User: The target is an SRPBCC family protein from Mycobacteriales.

Target sequence: MPFRPEEVDASSDFYQNAPIVARGHAEFPVPAERLWELVESFEWMPVISAKWQNSEPNGPGARRRLSLGPFLLSNEFVTRYEKNKELAFYIGEVPVPGARAIAEKLEVEDLGPQRSALTYTFALAPKFFPNVQLHLVNAIAAPIFSLVVKIGWTFGLWRTR

Starting nanobody, numbered sequentially: QVQLVESGGGLVQAGGSLRLSCAVSGRTFSIIFSGWFRQAPGKEREFVATIATIFGGTLYADSVKGRFTISRDTAKNMVFLQMNSLKIEDTALYYCAVLILEPGDSDSGFTIKGYWGQGTQVTVSS

Co-folded model of the target and the binder:
């Protein structure tokens, strides 16, 4: 039976103040539009597939289903879409319990004709151990998540060339 | 200091099979992805398949799904592409490629660099 974490609006301070926040950042020698193509296509991830569920797949109110092979992983509920700039969503349905709220944000920054940056924010409030600020965990998460961003988008650019 | 040498190309009839091999030497412990690309005459290079070093996850271009299989032999530092049910449109120069995690000047203290082989020709005849 699918579980339903809480809705998180794109403007919520949850993205800064959740018990667990991982934020990664990397710059790339490509135009911002190239990074955005990978945000929409999900081709930065080699194992998990993503499928848009709406006739307006890339706007507010859109949903994207994530799967690992035949197994449903989550349904993403879009709360903000600004083409070439920002995709924000929360996880509205998951197959397992344990999360009170999960929200993610992908931000692309235009730094010039062959310069762009990607910031990926993942925010989580677990049902168990709620509202505990894990300062050490959060401090370590940023460089790890920057590595994830760097590897993921470099892979996506490499394979979609 | 990473070298990739492809082999196994050749002439094959449509519907046939061929197995490409790629020997990887040098700093192989830092490889995060291995893959195959191809370039047909007059066309841009295109992605064919990749395999991740961690967990062995694979990904294929839609045009080859179900016909091609990528694999690795970690002990021998080899990457393979088994090509079945070959079509005339599969005719191309096939490149082995890797992405390697290297120490670098970036804020994170490392960078990711791609390395390419010289390619092996695959020709599919009717």
């Amino acid at each position: 039976m699918p579980f339903r974490p809480e809705e998180v609006d794109a403007s919520s301070d949850f993205y800064q103040n959740a018990p667990i926040v991982a934020r990664g950042h990397a710059e790339f020698p490509v135009p911002a539009e190239r990074l955005w193509e990978l945000v929409e296509s999900f081709e930065w991830m080699p194992v998990i597939s993503a499928k848009w569920q709406n006739s307006e797949p890339n706007g507010p109110g859109a949903r994207r289903r994530l799967s690992l092979g035949p197994f449903l992983l989550s349904n993403e509920f879009v709360t903000r879409y600004e083409k070439n700039k920002e995709l924000a969503f929360y996880i509205g349905e998951v197959p397992v319990p344990g999360a009170r709220a999960i929200a993610e944000k992908l931000e692309v920054e235009d730094l010039g004709p062959q310069r762009s940056a990607l910031t990926y924010t993942f925010a989580l409030a677990p049902k168990f151990f709620p509202n505990v600020q894990l300062h050490l965990v959060n401090a370590i998460a940023a460089p790890i998540f920057s590595l994830v961003v760097k590897i993921g988008w470099t892979f996506g650019l490499w394979r979609t060339r | 200091q990473v070298q990739l040498v492809e082999s196994g190309g050749g002439l094959v009839q449509a519907g046939g099979s061929l197995r490409l091999s790629c020997a990887v030497s040098g700093r192989t412990f830092s490889i995060i992805f291995s893959g195959w690309f191809r370039q047909a005459p007059g066309k841009e290079r295109e992605f064919v398949a990749t395999i991740a070093t961690i967990f062995g996850g694979t990904l294929y271009a839609d045009s080859v799904k179900g016909r091609f299989t990528i694999s690795r032999d970690t002990a021998k530092n080899m990457v393979f592409l088994q090509m079945n049910s070959l079509k005339i449109e599969d005719t191309a120069l096939y490149y082995c490629a890797v992405l390697i995690l290297e120490p670098g000047d970036s804020d994170s203290g490392f960078t990711i660099k791609g390395y390419w082989g010289q390619g092996t020709q695959v020709t599919v005849s009717s």

Advisor: All structures and binding outcomes here are computed predictions, with no affinity measurements behind them.

User: The first mutant has T to D at position 111, a CDR3 site with no stable target contact. Should it be avoided?

Advisor: No, it boosts predicted binding and becomes the parent. D111 grazes target K150, and binder S108 now meets target S146. A negative charge probably suits the nearby lysine.

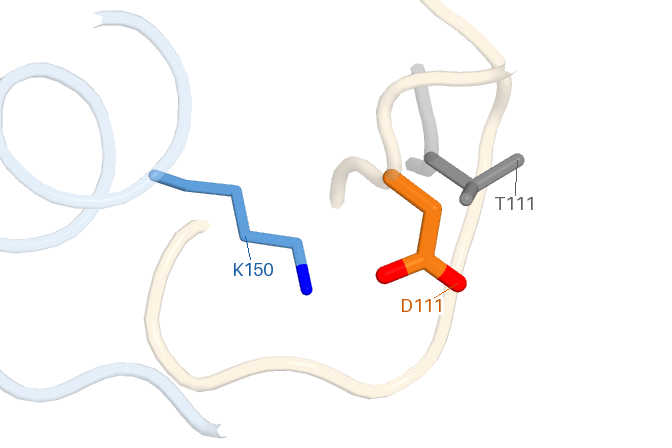
T to D at position 111 near target K150, with old side chains gray, new ones orange and target residues blue. Here and below, any dashes link polar atoms that lie close in one sampled model; the text counts only contacts that most of the models share.

User: Next come S to H at position 108, D to N at 111 and I to L at 112. The old residues touch target S146 and L147, K150, and K150, I151 and T154, respectively. What is the impact?

Advisor: Strongly negative, most likely. No reliable pose emerges. Losing the charge beside K150 may matter, but the substitutions cannot be separated.

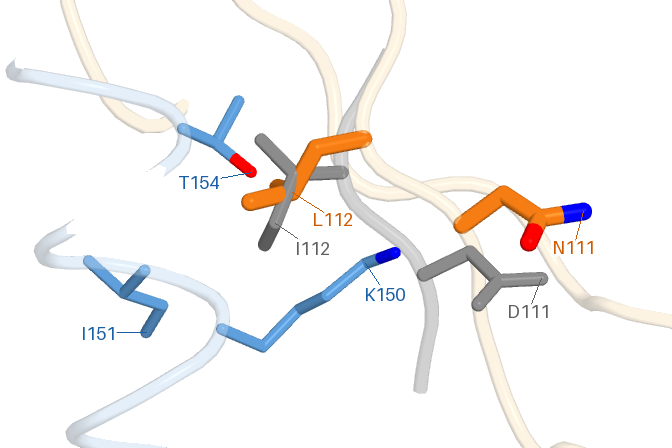
Substitutions at 111 and 112, with target K150, I151 and T154.

User: Summarise the consequence of L to F at position 101, D to T at 107 and I to L at 112. L101 brushes target L147, and D107 brushes target H25 and S146.

Advisor: Greatly reduced predicted binding. L112 keeps isoleucine's partners, but F101 and T107 make no lasting contact, and binder I32 and S108 lose theirs. The loops may have shifted.

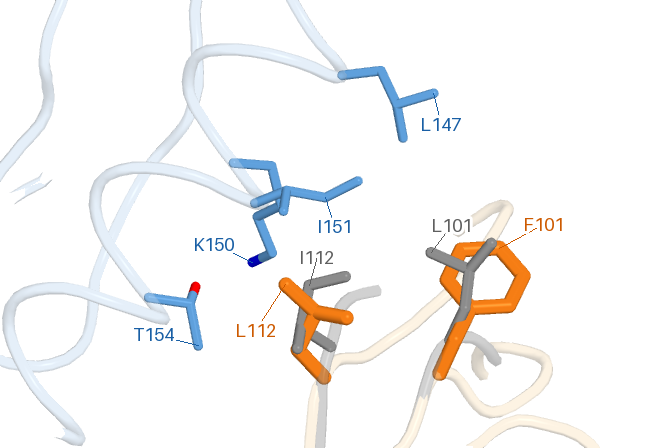
Substitutions at 101 and 112, with target L147, K150, I151 and T154.

User: Evaluate T to M at position 50, L to W at 99 and D to K at 111. T50 in CDR2 and L99 in CDR3 both rest on target F155 and W158, and L99 also on T154.

Advisor: A much worse binder in the model, with no dependable pose. Larger side chains could crowd the target's aromatics, and lysine could repel K150.

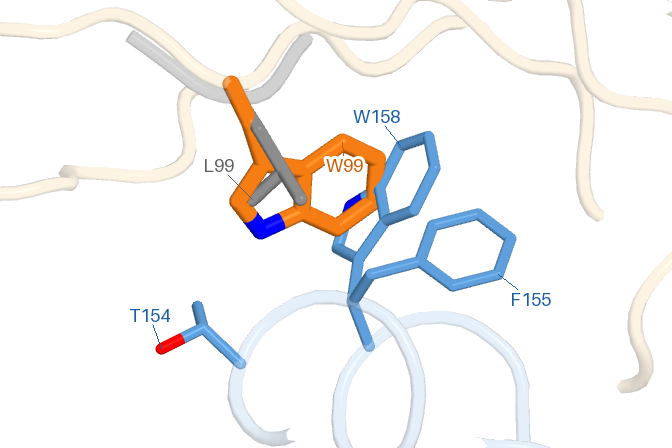
L to W at position 99, overlaid on the parent's pose, with target T154, F155 and W158.

User: Should I avoid F to N at position 33, V to F at 98 and D to S at 107? F33 in CDR1 lies against target F155 and W158, while V98 skims W158.

Advisor: As a set, yes: predicted binding drops sharply, and the nanobody cannot be confidently placed. Removing a ring from that aromatic cluster is one plausible cause.

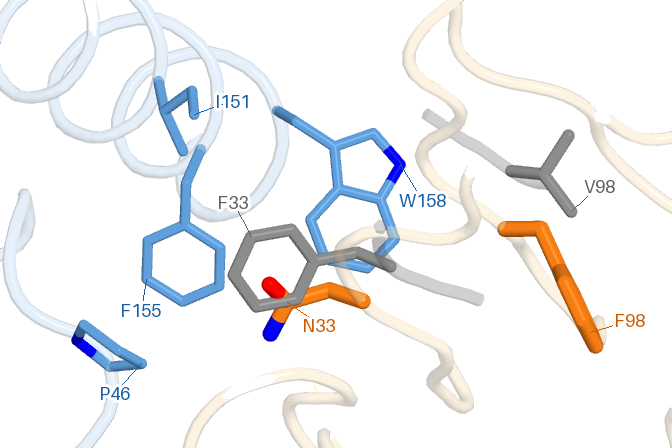
Substitutions at 33 and 98, with target P46, I151, F155 and W158.

User: How would you describe G to I at position 35, F to L at 110 and I to S at 112? G35 just reaches target W158, and F110 covers target L147.

Advisor: Very negative, most likely, with no trustworthy pose. Serine gives up hydrophobic surface against the target helix, and isoleucine may not fit where glycine sat.

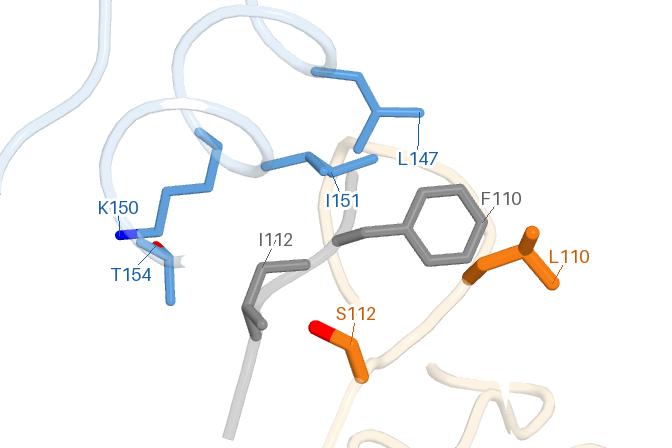
Substitutions at 110 and 112, overlaid on the parent's pose, with target L147, K150, I151 and T154.

User: Summarise G to D at position 35, L to M at 99 and I to L at 112, sites bordering target W158 and its helix.

Advisor: Much weaker predicted binding, again without a settled pose. Burying a charge beside W158 could be costly, though the milder substitutions may contribute too.

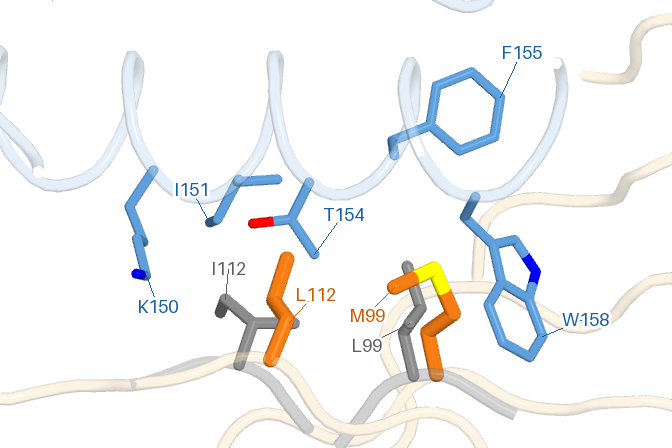
Substitutions at 99 and 112, with target K150, I151, T154, F155 and W158.

User: Evaluate S to G at position 34 alone. This CDR1 serine only grazes target W158. Better, worse or equivalent?

Advisor: A far worse binder, as predicted, with no credible pose. So slight a contact hardly explains it; glycine may loosen the backbone supporting binder F33.

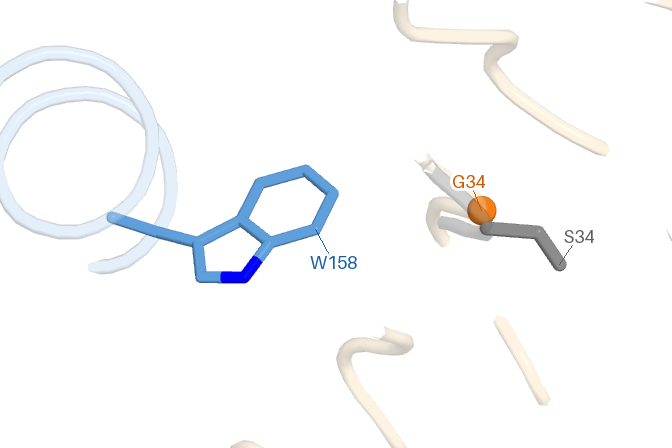
S to G at position 34, with target W158.

User: Should F to I at position 110, I to V at 112 and G to E at 114 be avoided? F110 and I112 line the target helix from L147 to T154, and G114 has no steady partner.

Advisor: No, predicted binding improves, and this mutant becomes the parent. I110 and V112 keep their predecessors' partners, while E114 leans on target W158 and forms a salt bridge with R161. Binder F37 gains target R161 and L101 gains I151, though L59 loses F155. The salt bridge is an attractive explanation, but is not tested alone.

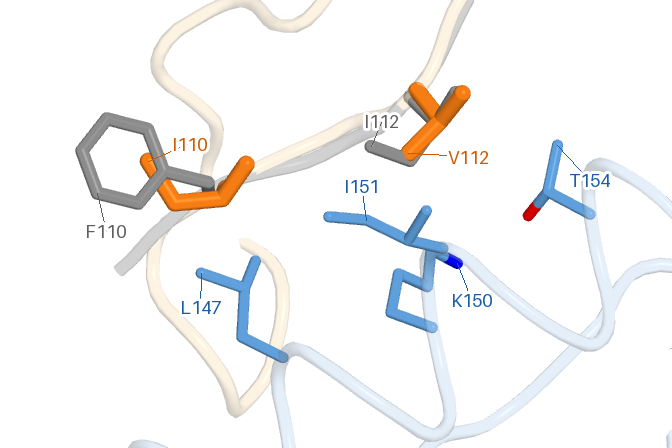
Substitutions at 110 and 112, with target L147, K150, I151 and T154.

User: What is the impact of F to Y at position 33, S to P at 34 and S to G at 108? F33 now contacts target P46, F155 and W158, S34 skims W158, and S108 meets S146.

Advisor: Positive, most likely, so this is the new parent. Y33 and P34 keep the same partners and G108 lets go. In CDR2, A52, I54 and F55 gain target P46, I151 and M45, respectively. Proline may stiffen a spot where glycine fares badly, although the credit is shared.

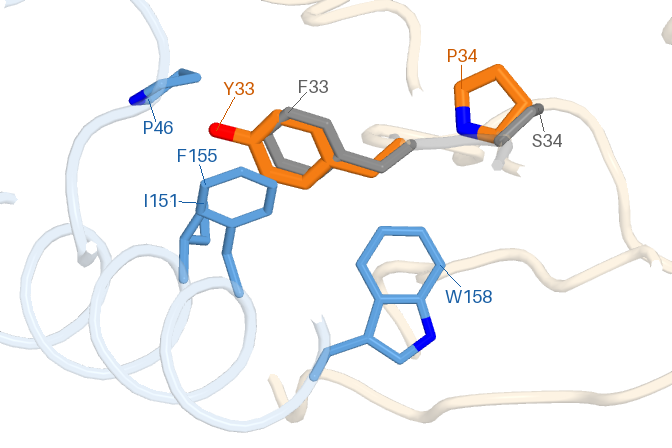
Substitutions at 33 and 34, with target P46, I151, F155 and W158.

User: Summarise I to W at position 32, I to N at 54 and V to Y at 98. Both isoleucines sit against target I151, and V98 brushes W158.

Advisor: Greatly reduced binding is expected. W32 and N54 leave I151, Y98 still only brushes W158, and binder F55 loses target M45. I151 seems to prefer compact hydrophobic neighbors.

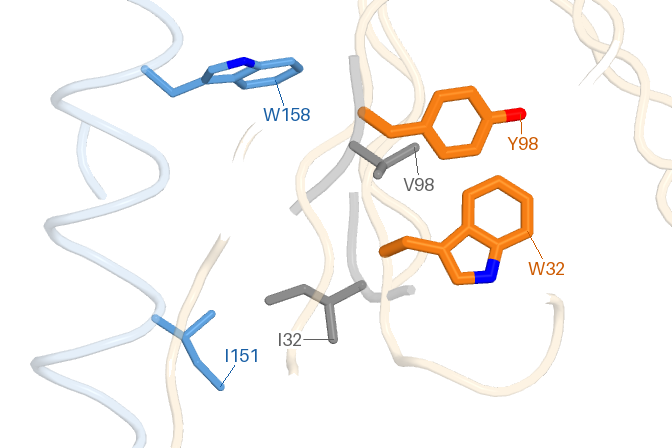
Substitutions at 32 and 98, with target I151 and W158.

User: Evaluate L to N at position 59, where the CDR2 leucine lies along target R159.

Advisor: A worse binder, by prediction. N59 hydrogen-bonds to target R159 and the P46 backbone, and binder Y60's backbone also bonds to R159. However, binder F37, A52 and I54 lose target R159, P46 and I151, respectively. The polar gains apparently do not repay the lost packing.

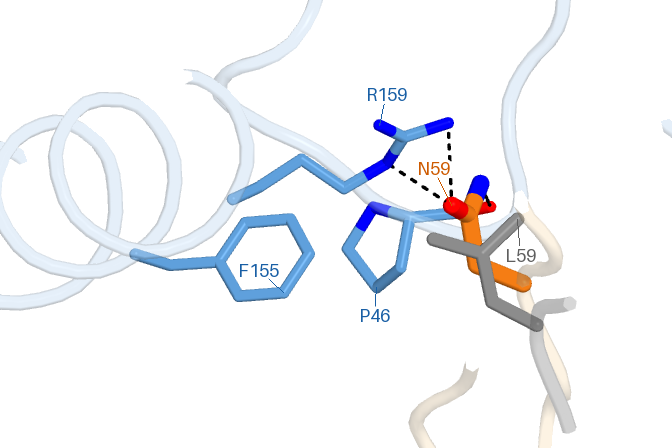
L to N at position 59, with target P46, F155 and R159.

User: Should I avoid V to I at position 98, L to R at 99 and L to N at 101? V98 skims target W158, L99 contacts T154, F155 and W158, and L101 contacts I151.

Advisor: Together, yes: modelled binding falls steeply, leaving no reliable pose. Charged and polar groups probably suit this greasy helix face poorly.

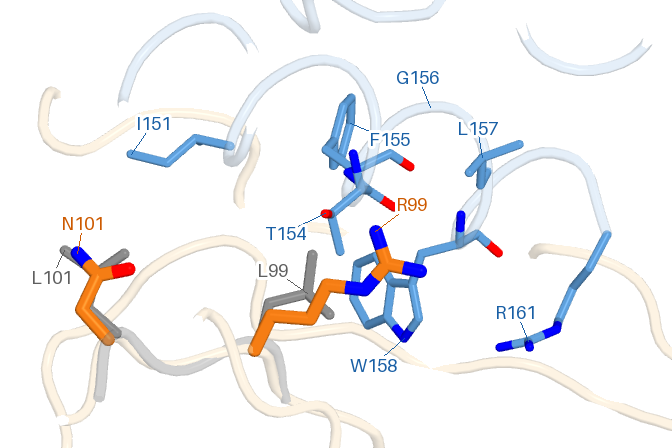
Substitutions at 99 and 101, overlaid on the parent's pose, with target I151, T154, F155, W158 and neighbors.

User: How would you describe T to L at position 50 alone, against target F155 and W158?

Advisor: Strongly negative, most likely, with no convincing pose. Leucine is more hydrophobic, but the space may be too tight for it, as perhaps for methionine earlier.

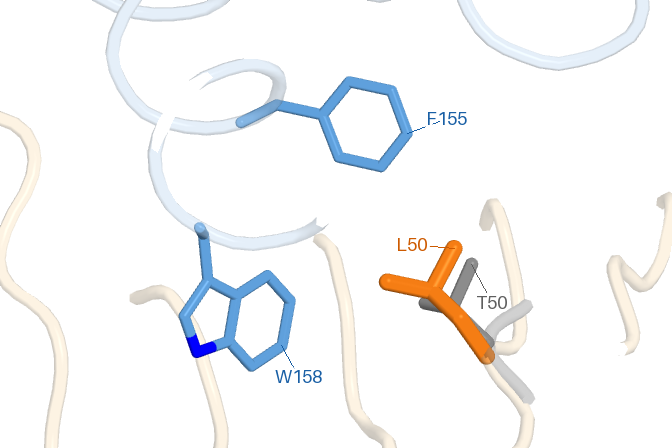
T to L at position 50, with target F155 and W158.

User: Summarise Y to F at position 33, reverting the residue that touches target P46, F155 and W158.

Advisor: Reduced predicted binding. F33 keeps F155 and W158 but trades P46 for I151. Binder F55 gains target F155, while A52, I54 and L59 lose their contacts. The hydroxyl seems to help seat the loops, though no hydrogen bond from it to the target appears.

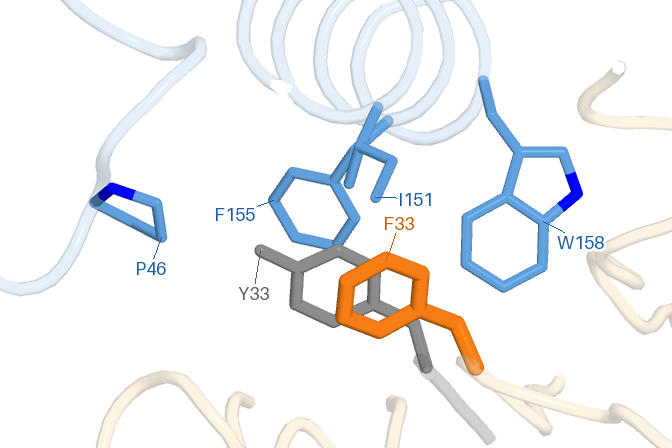
Y to F at position 33, with target P46, I151, F155 and W158.

User: Evaluate I to Y at position 32, Y to H at 33 and T to A at 50. I32 touches target I151, while Y33 and T50 share F155 and W158.

Advisor: A much worse binder in the model. Y32 disengages and H33 only grazes the aromatics, though A50 keeps both. CDR2 contacts rearrange, and binder I110 loses its backbone hydrogen bond to target K150. Weaker CDR1 packing is a likely contributor.

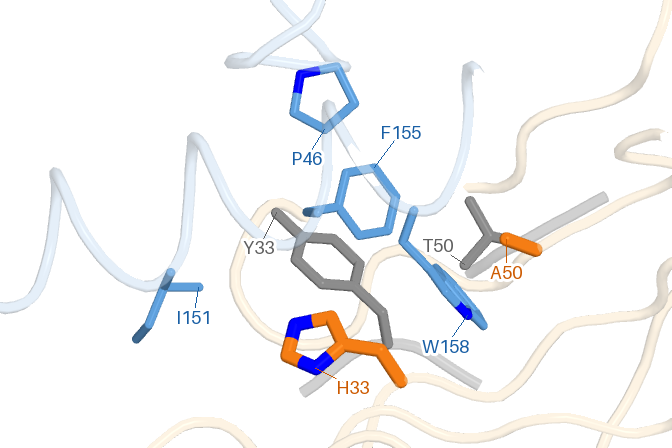
Substitutions at 33 and 50, with target P46, I151, F155 and W158.

User: Which design is best overall, and what does this target want?

Advisor: The best carries Y33, P34, G108, I110, D111, V112 and E114. It is predicted to bind far better than the start, with a moderately confident interface.

Final sequence: QVQLVESGGGLVQAGGSLRLSCAVSGRTFSIIYPGWFRQAPGKEREFVATIATIFGGTLYADSVKGRFTISRDTAKNMVFLQMNSLKIEDTALYYCAVLILEPGDSDGGIDVKEYWGQGTQVTVSS

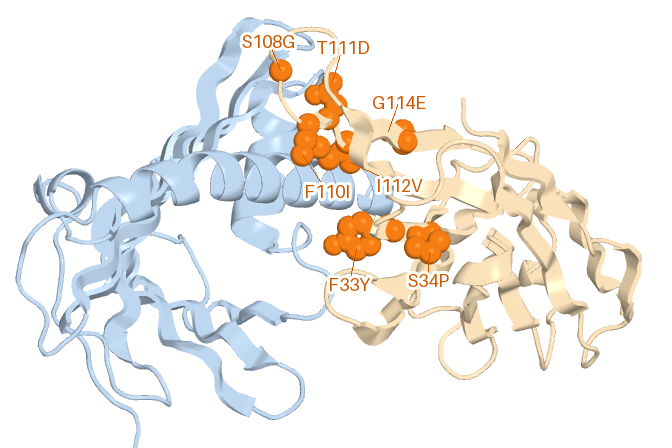
The final complex, target pale blue and binder pale orange, with side chains that differ from the start as orange spheres.

The predictions favor close packing around target F155 and W158, with tyrosine at binder position 33, a small threonine at 50 and leucine at 99. Framework F37 and W116 also flank W158. Aliphatic binder residues at 32, 54, 101, 110 and 112 cover the target helix from L147 to T154, while F55 covers target M45 to V47 and L59 lies along R159. At the edges, acidic D111 and E114 form salt bridges with target K150 and R161.

The single substitutions argue against glycine at 34, leucine at 50, asparagine at 59 and phenylalanine at 33. With less certainty, since these only appear in combinations, the predictions also disfavor large rings at 32 or 98, replacing G35 or L99, and losing the negative charge at 111.